The target is a DUF4325 domain-containing protein from Bacillaceae, and the sequence used here may be a single domain of it. The site is a largely helical surface, together with the N-terminal strand and nearby loops. The binder is an antibody Fv. All structures and binding outcomes described here come from computational prediction, not from measurement.

Target sequence: MRAPMAQWGTALTERDLGREIRTHFLDSLSLDNTIVVDFANVEMINSSFADELFAKLIAEVGASKVRAKVKLVNTSPVIKIIINEAIFTRSKMPAK

Starting design: VH: QVQLKQSGPGLVQPSQSLSITCTVSGFSLRHSSIHWVRQSPGKGLEWLGLIEADGYTKYSPAFISRLSISEDNSKSQVFFKMNSLQADDTAIYFCARLSSSIFGFGLAYWGQGTSVTVSS VL: DIVMTQSQKFMSTTVGDRVSITCKASQNVNSNLAWYQQKPGQSPKLLIYSASNRNTGVPDRFTGSGSGTDFTLTISNMQSEDLADYFCQQKFGSRPITFGGGTKLEIK

Folding the sequences together gives this model.
Amino acid sequence: MRAPMAQWGTALTERDLGREIRTHFLDSLSLDNTIVVDFANVEMINSSFADELFAKLIAEVGASKVRAKVKLVNTSPVIKIIINEAIFTRSKMPAK
Amino acid sequence: QVQLKQSGPGLVQPSQSLSITCTVSGFSLRHSSIHWVRQSPGKGLEWLGLIEADGYTKYSPAFISRLSISEDNSKSQVFFKMNSLQADDTAIYFCARLSSSIFGFGLAYWGQGTSVTVSS
Amino acid sequence: DIVMTQSQKFMSTTVGDRVSITCKASQNVNSNLAWYQQKPGQSPKLLIYSASNRNTGVPDRFTGSGSGTDFTLTISNMQSEDLADYFCQQKFGSRPITFGGGTKLEIK
């Protein structure tokens, strides 16, 4: 599955959208598909969107599966930092 | 093979509640969202709401006051309930889901529909 | 809410013709548009997703185009099994899904 994130706009900030995309990704991963998340033409994301889409995805399926099956491409340094910070912040929270 | 099978009554009296069960197979509700859509001659296709894999629900503002969606993952079932039915709620009600292999919010799989008539 | 308008309720056609069905969004939805085919007594069938991508098993004669607010479904070399209702649908951001009113293809 290829996911061009700019389909939703140049700024991705909505929790609800992040949750809806995560559920879609979970469905695809349950069939052992690879996901290519393409950030071309995405100018910014916020921590809420990054948490809903990526941090909660890792919490649900595990870091090993996400590293193997979910590839981020065309990320800016700032977007990569925001994603990594959201993942780290949630890793310090109790499970469930 | 992905399937969605619907059950529930076809005839409902005014002010009564409508209950429909969507039984799924070929995928897990633990990883999928189920959407509900109705089709009527007067208003065409209307999105009613969804339930996400973790049990989170979202309802169309037009129906939020009388709509409840729930699930039982152990039985592979999603439950649709709508209260206070009136004649203009006469429609075919569908459960549906996205494709696992395409990116986008196109509903790739549909139940067979439950034809509901609200008679006075 | 984002209103989806299909201005043609009916279109007359013949086998072999090229048919174009239009859909207009009340505001920009980028490429977040799907097309459905529905025959009497059946559930809708997803034809096109993300404005221009054919779903699995959809014949090449179905082409989706457009972005933003103006979208077109084109059926080249019309076949008798293509006589159906056609609906557009948007899903942009976290807003509710909305559908067009439909266009029914009929034999001329």

Residues are numbered sequentially along each chain, not by an antibody scheme, and binder residues are labelled heavy or light. The starting design is the current lead as the trials begin.

## Trial 1: heavy H31Y

Heavy His31, in CDR-H1, rests against target Leu26 and Ser30 and shares a main-chain hydrogen bond with target Asp27. With tyrosine in its place, predicted binding is essentially unchanged, and the mutation is not kept.

Tyrosine makes the same contacts, so the larger ring seems to add little. Heavy Glu52 loses its salt bridge to target Arg19 at no evident net cost.

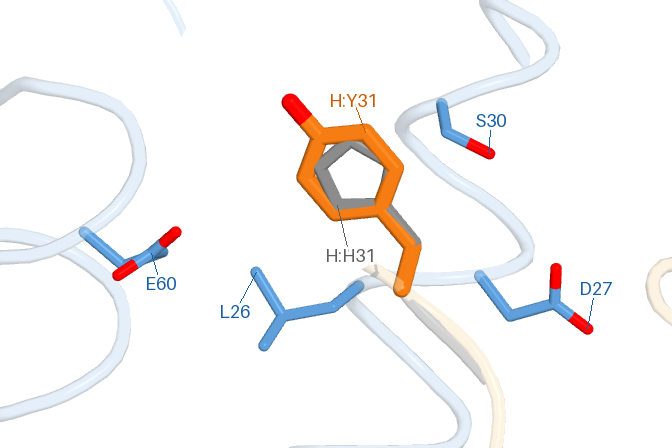
Heavy H31Y beside target Leu26, Asp27 and Ser30, with the old side chain in gray, the new one in orange and target residues in blue. In every panel, a dashed line is a polar contact in that particular model; the discussion ignores those that don't recur across predictions.

## Trial 2: light N30D/S94H

Light Asn30, in CDR-L1, hydrogen-bonds to the backbone of target Gln7. Light Ser94, in CDR-L3, hydrogen-bonds to target Glu14 and lies against Asp16. Mutating both makes predicted binding far weaker.

The variant cannot be placed reliably on the target. Aspartate cannot donate asparagine's hydrogen bond, and histidine may fit poorly where serine sat, but the two effects cannot be separated.

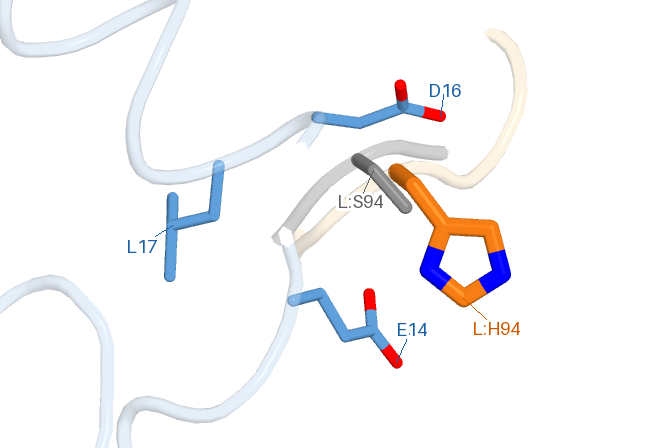
Light S94H with target Glu14, Asp16 and Leu17.

## Trial 3: heavy F103Y

Heavy Phe103, in CDR-H3, nestles among target Met1, Ala3, Pro4, Gln7, Trp8 and Phe25. Adding a hydroxyl to its ring gives weaker predicted binding.

Tyrosine keeps most of that packing, reaches target Met5 and hydrogen-bonds to Trp8. The new bond may not repay the cost of burying a polar group in a mostly nonpolar pocket.

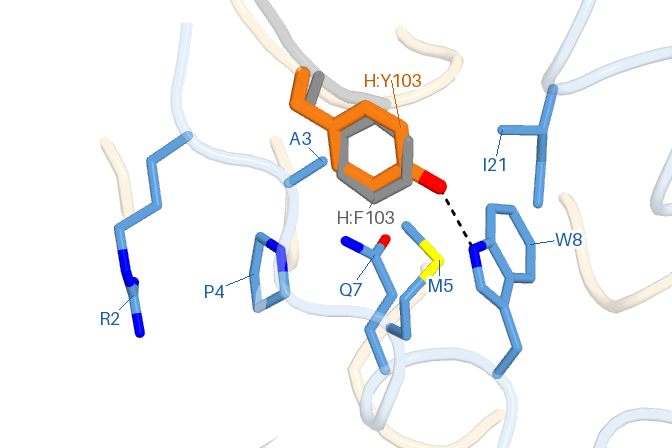
Heavy F103Y among target Ala3, Pro4, Met5, Gln7 and Trp8.

## Trial 4: light S94K

Lysine replaces light Ser94, which contacts the acidic target residues Glu14 and Asp16. Predicted binding is weaker.

Despite its complementary charge, lysine forms no salt bridge and merely leans on target Glu14. The serine's hydrogen bonds disappear, as does the contact between heavy Phe105 and target Ile21. Close hydrogen bonding probably matters more here than charge.

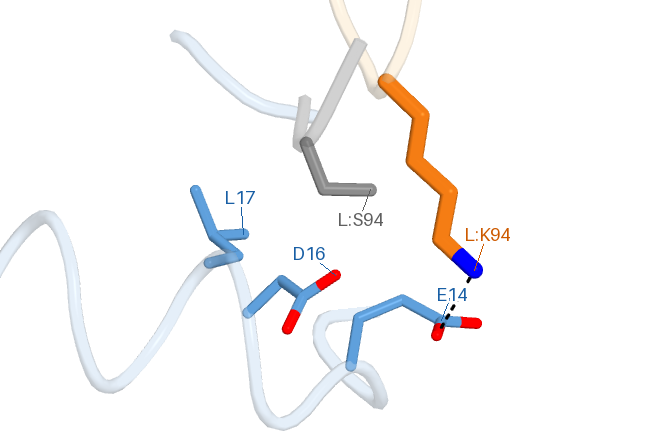
Light S94K next to target Glu14, Asp16 and Leu17.

## Trial 5: heavy S32D

Heavy Ser32, in CDR-H1, hydrogen-bonds to target Asp27. An aspartate here leaves predicted binding far weaker.

No dependable model of the complex emerges. The likely cause is that a hydrogen-bond donor has become a negative charge facing another carboxylate.

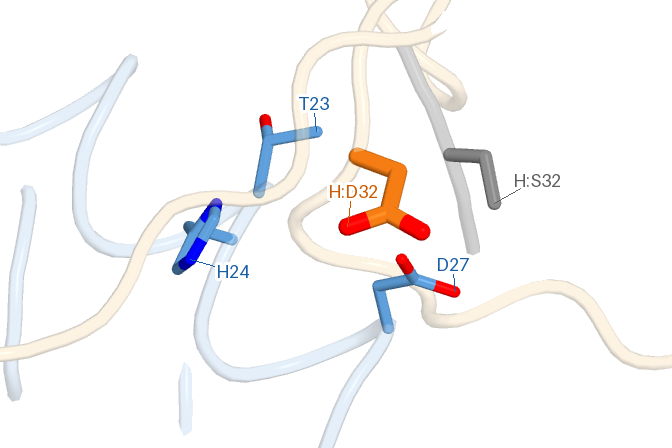
Heavy S32D, laid onto the earlier design's pose, with target Thr23, His24 and Asp27.

## Trial 6: heavy Y56N/F103H

Heavy Tyr56, in CDR-H2, lies against target Arg19, while heavy Phe103 fills the pocket by the target's N-terminus. With asparagine and histidine in their places, predicted binding is much weaker.

The pose is too uncertain for contacts to be read. Both replacements are smaller and more polar, so lost packing at either position could be responsible.

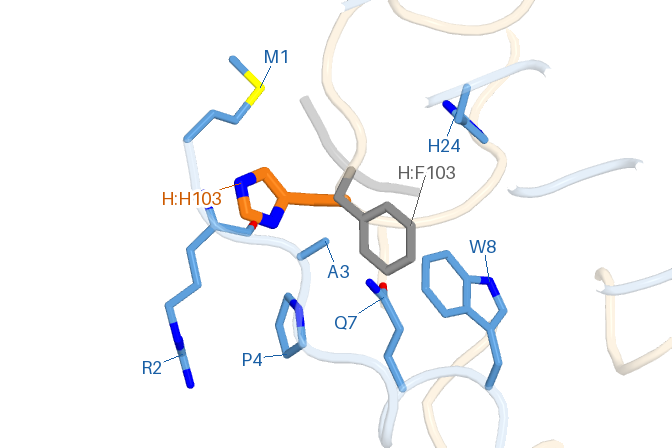
Heavy F103H with target Met1, Ala3, Pro4, Gln7 and Trp8.

## Trial 7: heavy F103L

This mutation swaps the ring of heavy Phe103, which spans the pocket from target Met1 to Phe25, for a branched aliphatic side chain. The result is weaker predicted binding.

Leucine touches target Ala3 and His24 and makes a backbone hydrogen bond with Gln7, but it misses Met1, Pro4, Trp8 and Phe25. Light Asn32 also loses part of its hold on target Gln7. Hydrophobicity alone appears insufficient without the size and flat shape of a ring.

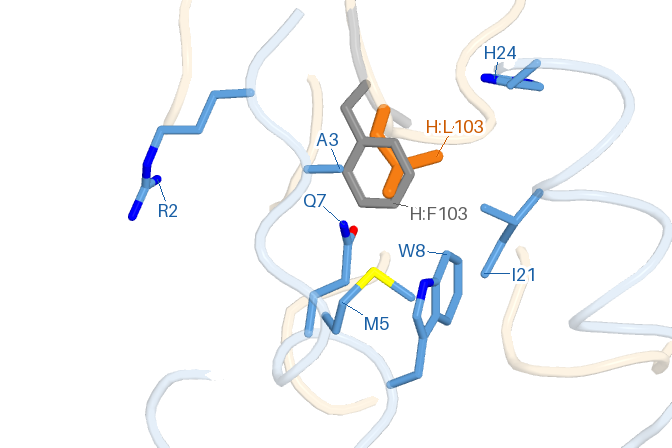
Heavy F103L among target Ala3, Gln7, Trp8 and His24.

## Trial 8: heavy S33D

Heavy Ser33, in CDR-H1, only grazes target Thr23. When it becomes aspartate, predicted binding is far weaker.

There is no trustworthy pose to explain this. A carboxylate may be hard to accommodate so close to target Glu20.

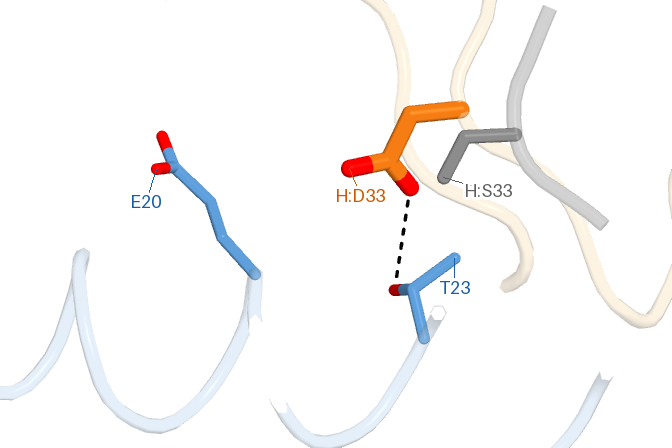
Heavy S33D near target Glu20 and Thr23.

## Trial 9: heavy S101N/light F92P

Heavy Ser101, in CDR-H3, makes only glancing contact with target Met1 and Asn33. Light Phe92, in CDR-L3, sits against target Trp8. Together the mutations give stronger predicted binding, and this variant becomes the current lead.

Heavy Asn101 hydrogen-bonds to target Asn33, while light Pro92 hardly reaches Trp8. Heavy Phe103 trades target Pro4 for Ile21, heavy Phe105 trades target Ile21 for Leu17, and light Asn30 loses its bond to target Gln7. The gain could come from the new hydrogen bond, a stiffer CDR-L3 or the repacking, so neither mutation can be credited alone.

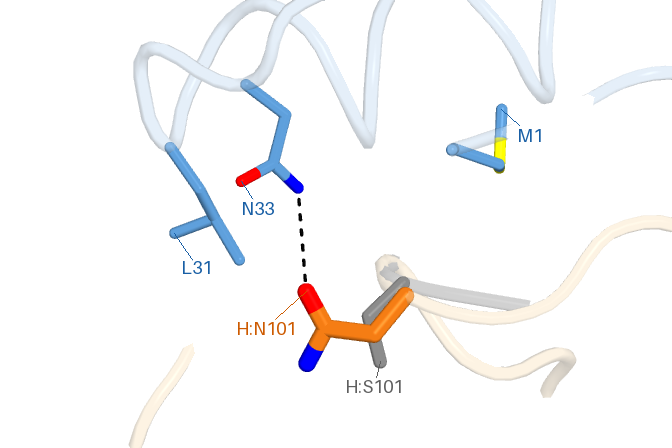
Heavy S101N with target Met1, Leu31 and Asn33.

## Trial 10: heavy Y56D/F103Q

In the current lead, heavy Tyr56 still rests on target Arg19, and the pocket around heavy Phe103 includes target Ile21. Substituting aspartate and glutamine makes predicted binding far weaker.

The complex cannot be modelled with confidence. As in trial 6, polar side chains probably fail to replace aromatic packing, although the share of each mutation is unknown.

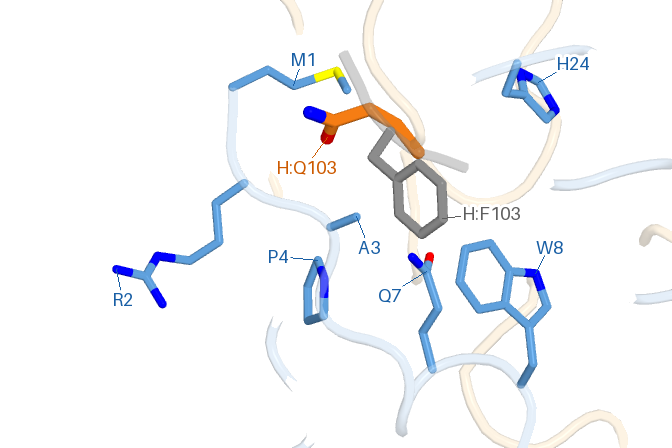
Heavy F103Q with target Met1, Ala3, Pro4, Gln7 and Trp8.

## Trial 11: heavy S100P

Heavy Ser100, in CDR-H3, hydrogen-bonds to target Asp27, lies against Asp27 and Leu31, and makes backbone hydrogen bonds with Ser28 and Asn33. Predicted binding is stronger with proline, which joins heavy S101N/light F92P in the current lead.

Proline gives up the bond to target Asp27 but keeps the other contacts. Heavy Phe103 regains target Pro4, and heavy Gly104 loses a backbone bond to target His24. The contacts alone do not explain the gain. Because proline restricts the backbone, it may hold the loop in a shape that suits the site.

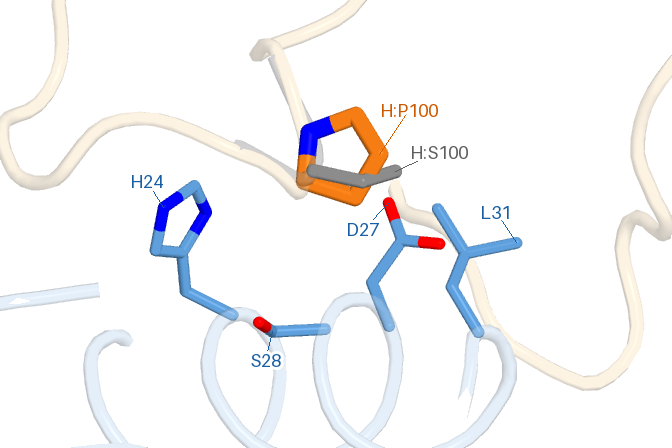
Heavy S100P beside target His24, Asp27, Ser28 and Leu31.

## Trial 12: heavy E52W

Heavy Glu52, in CDR-H2, now touches target Arg19 and hydrogen-bonds to Thr23. Tryptophan at this position yields weaker predicted binding.

The indole spreads over target Asp16, Arg19, Glu20 and Thr23. Heavy Ser33 and Ala53 pick up target Thr23, and heavy Asp54 pairs with target Arg22. However, heavy Lys58 loses its salt bridge to target Glu20, heavy Pro100 its bond to target Asn33, and heavy Phe103 its contact with target Met5. The bulk seems to displace interactions worth more than those it adds.

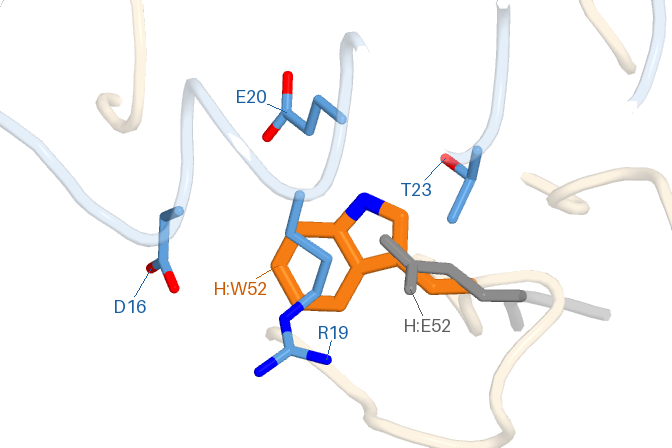
Heavy E52W with target Asp16, Arg19, Glu20 and Thr23.

## Trial 13: heavy H31Y/E52W

Heavy His31 contacts target Asp27 and Ser30, and heavy Glu52 contacts target Arg19 and Thr23. With both enlarged, predicted binding is weaker than for the current lead.

Tyrosine adds target Leu26, and tryptophan covers the same patch as before. Heavy Asp54 again pairs with target Arg22, while heavy Lys58 switches from target Glu20 to Asp16. Trials 1 and 12 point to tryptophan as the likelier cause.

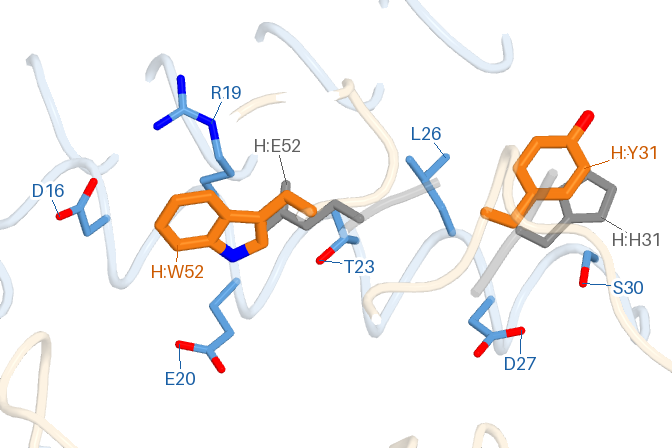
Heavy H31Y/E52W along target Asp16, Arg19, Glu20, Thr23, Leu26, Asp27 and Ser30.

## Trial 14: heavy E52D

This mutation shortens heavy Glu52, next to target Arg19 and Thr23, and preserves its charge. Predicted binding stays about level, so the current lead stands.

Aspartate exchanges the contacts with target Thr23 for a salt bridge to Arg19, and light Asn32 gains a hydrogen bond to target Gln7. These changes appear to balance.

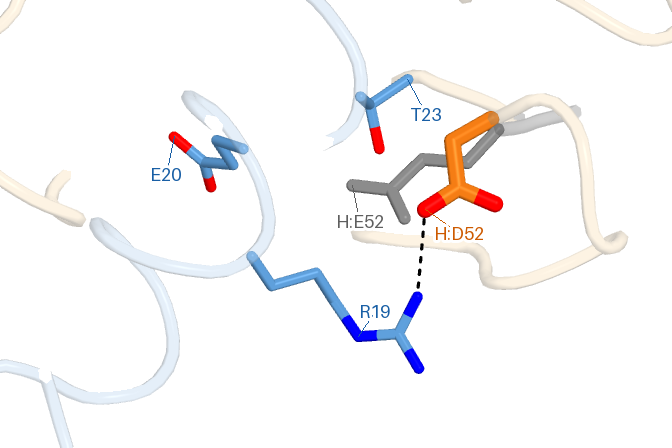
Heavy E52D near target Arg19, Glu20 and Thr23.

## Trial 15: heavy E52W/Y56G

Heavy Glu52 and Tyr56 both touch target Arg19, and here one grows while the other loses its side chain. Predicted binding comes out weaker.

Tryptophan meets target Asp16, Arg19 and Glu20, while glycine scarcely contacts Arg19. Heavy Lys58 again leaves target Glu20 for Asp16, and the CDR-H3 losses of trial 12 recur. Removing the neighbouring ring apparently does not relieve the disruption.

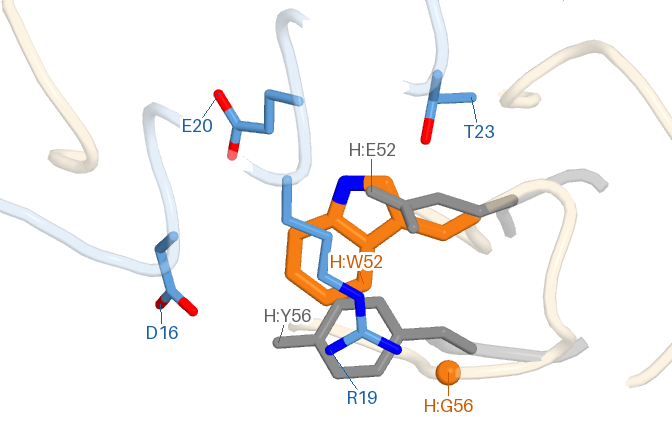
Heavy E52W/Y56G with target Asp16, Arg19, Glu20 and Thr23.

## Trial 16: heavy F103Y/G104Y

Heavy Phe103 sits between the target's N-terminal residues and its Ile21, His24 and Phe25, while heavy Gly104 just brushes target Gln7 and His24. With tyrosine at both positions, predicted binding is about the same, and the pair is not adopted.

Heavy Tyr103 hydrogen-bonds to target Trp8 but loses Ile21 and His24. Heavy Tyr104 rests on target Gln7, and heavy Phe105 lets go of target Leu17. The added ring may offset the cost seen in trial 3, though the current lead has also changed since then.

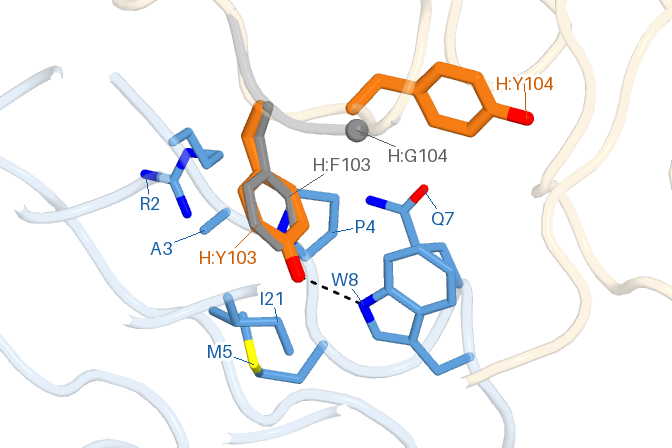
Heavy F103Y/G104Y among target Ala3, Pro4, Met5, Gln7, Trp8 and Ile21.

## The final design and what the target favors

The best design is that of trial 11, carrying heavy S100P/S101N and light F92P. Its predicted binding is far stronger than that of the starting design, and its interface is modelled with moderate confidence.

Final design: VH: QVQLKQSGPGLVQPSQSLSITCTVSGFSLRHSSIHWVRQSPGKGLEWLGLIEADGYTKYSPAFISRLSISEDNSKSQVFFKMNSLQADDTAIYFCARLSPNIFGFGLAYWGQGTSVTVSS VL: DIVMTQSQKFMSTTVGDRVSITCKASQNVNSNLAWYQQKPGQSPKLLIYSASNRNTGVPDRFTGSGSGTDFTLTISNMQSEDLADYFCQQKPGSRPITFGGGTKLEIK

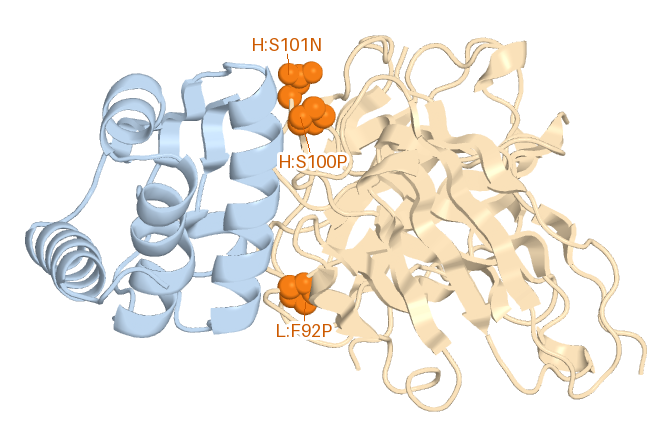
The whole final complex, with the target in pale blue, the binder in pale orange and the side chains that differ from the start as orange spheres.

The predictions favor an interface centred on heavy CDR-H3. Heavy position 103 does best with a large nonpolar ring in the N-terminal pocket, alongside heavy Phe105 on target Trp8, Leu17 and Ile21. Proline suits heavy position 100, and heavy Asn101 with light Pro92 is favored as a pair.

Around this core, the modelled binder meets the target's acids with hydrogen-bond donors and positive charges. Heavy Ser32 and Arg97 engage target Asp27, heavy Lys58 and light Lys91 engage target Glu20, and the small light Ser94 engages target Glu14. Heavy position 52 accepts either acidic residue, and heavy position 31 tolerates histidine or tyrosine.

The predictions argue against aspartate at heavy positions 32 and 33, tryptophan at heavy 52, lysine at light 94, and leucine or a lone tyrosine substitution at heavy 103. They also strongly disfavor replacing heavy Tyr56 and Phe103 together with smaller polar residues.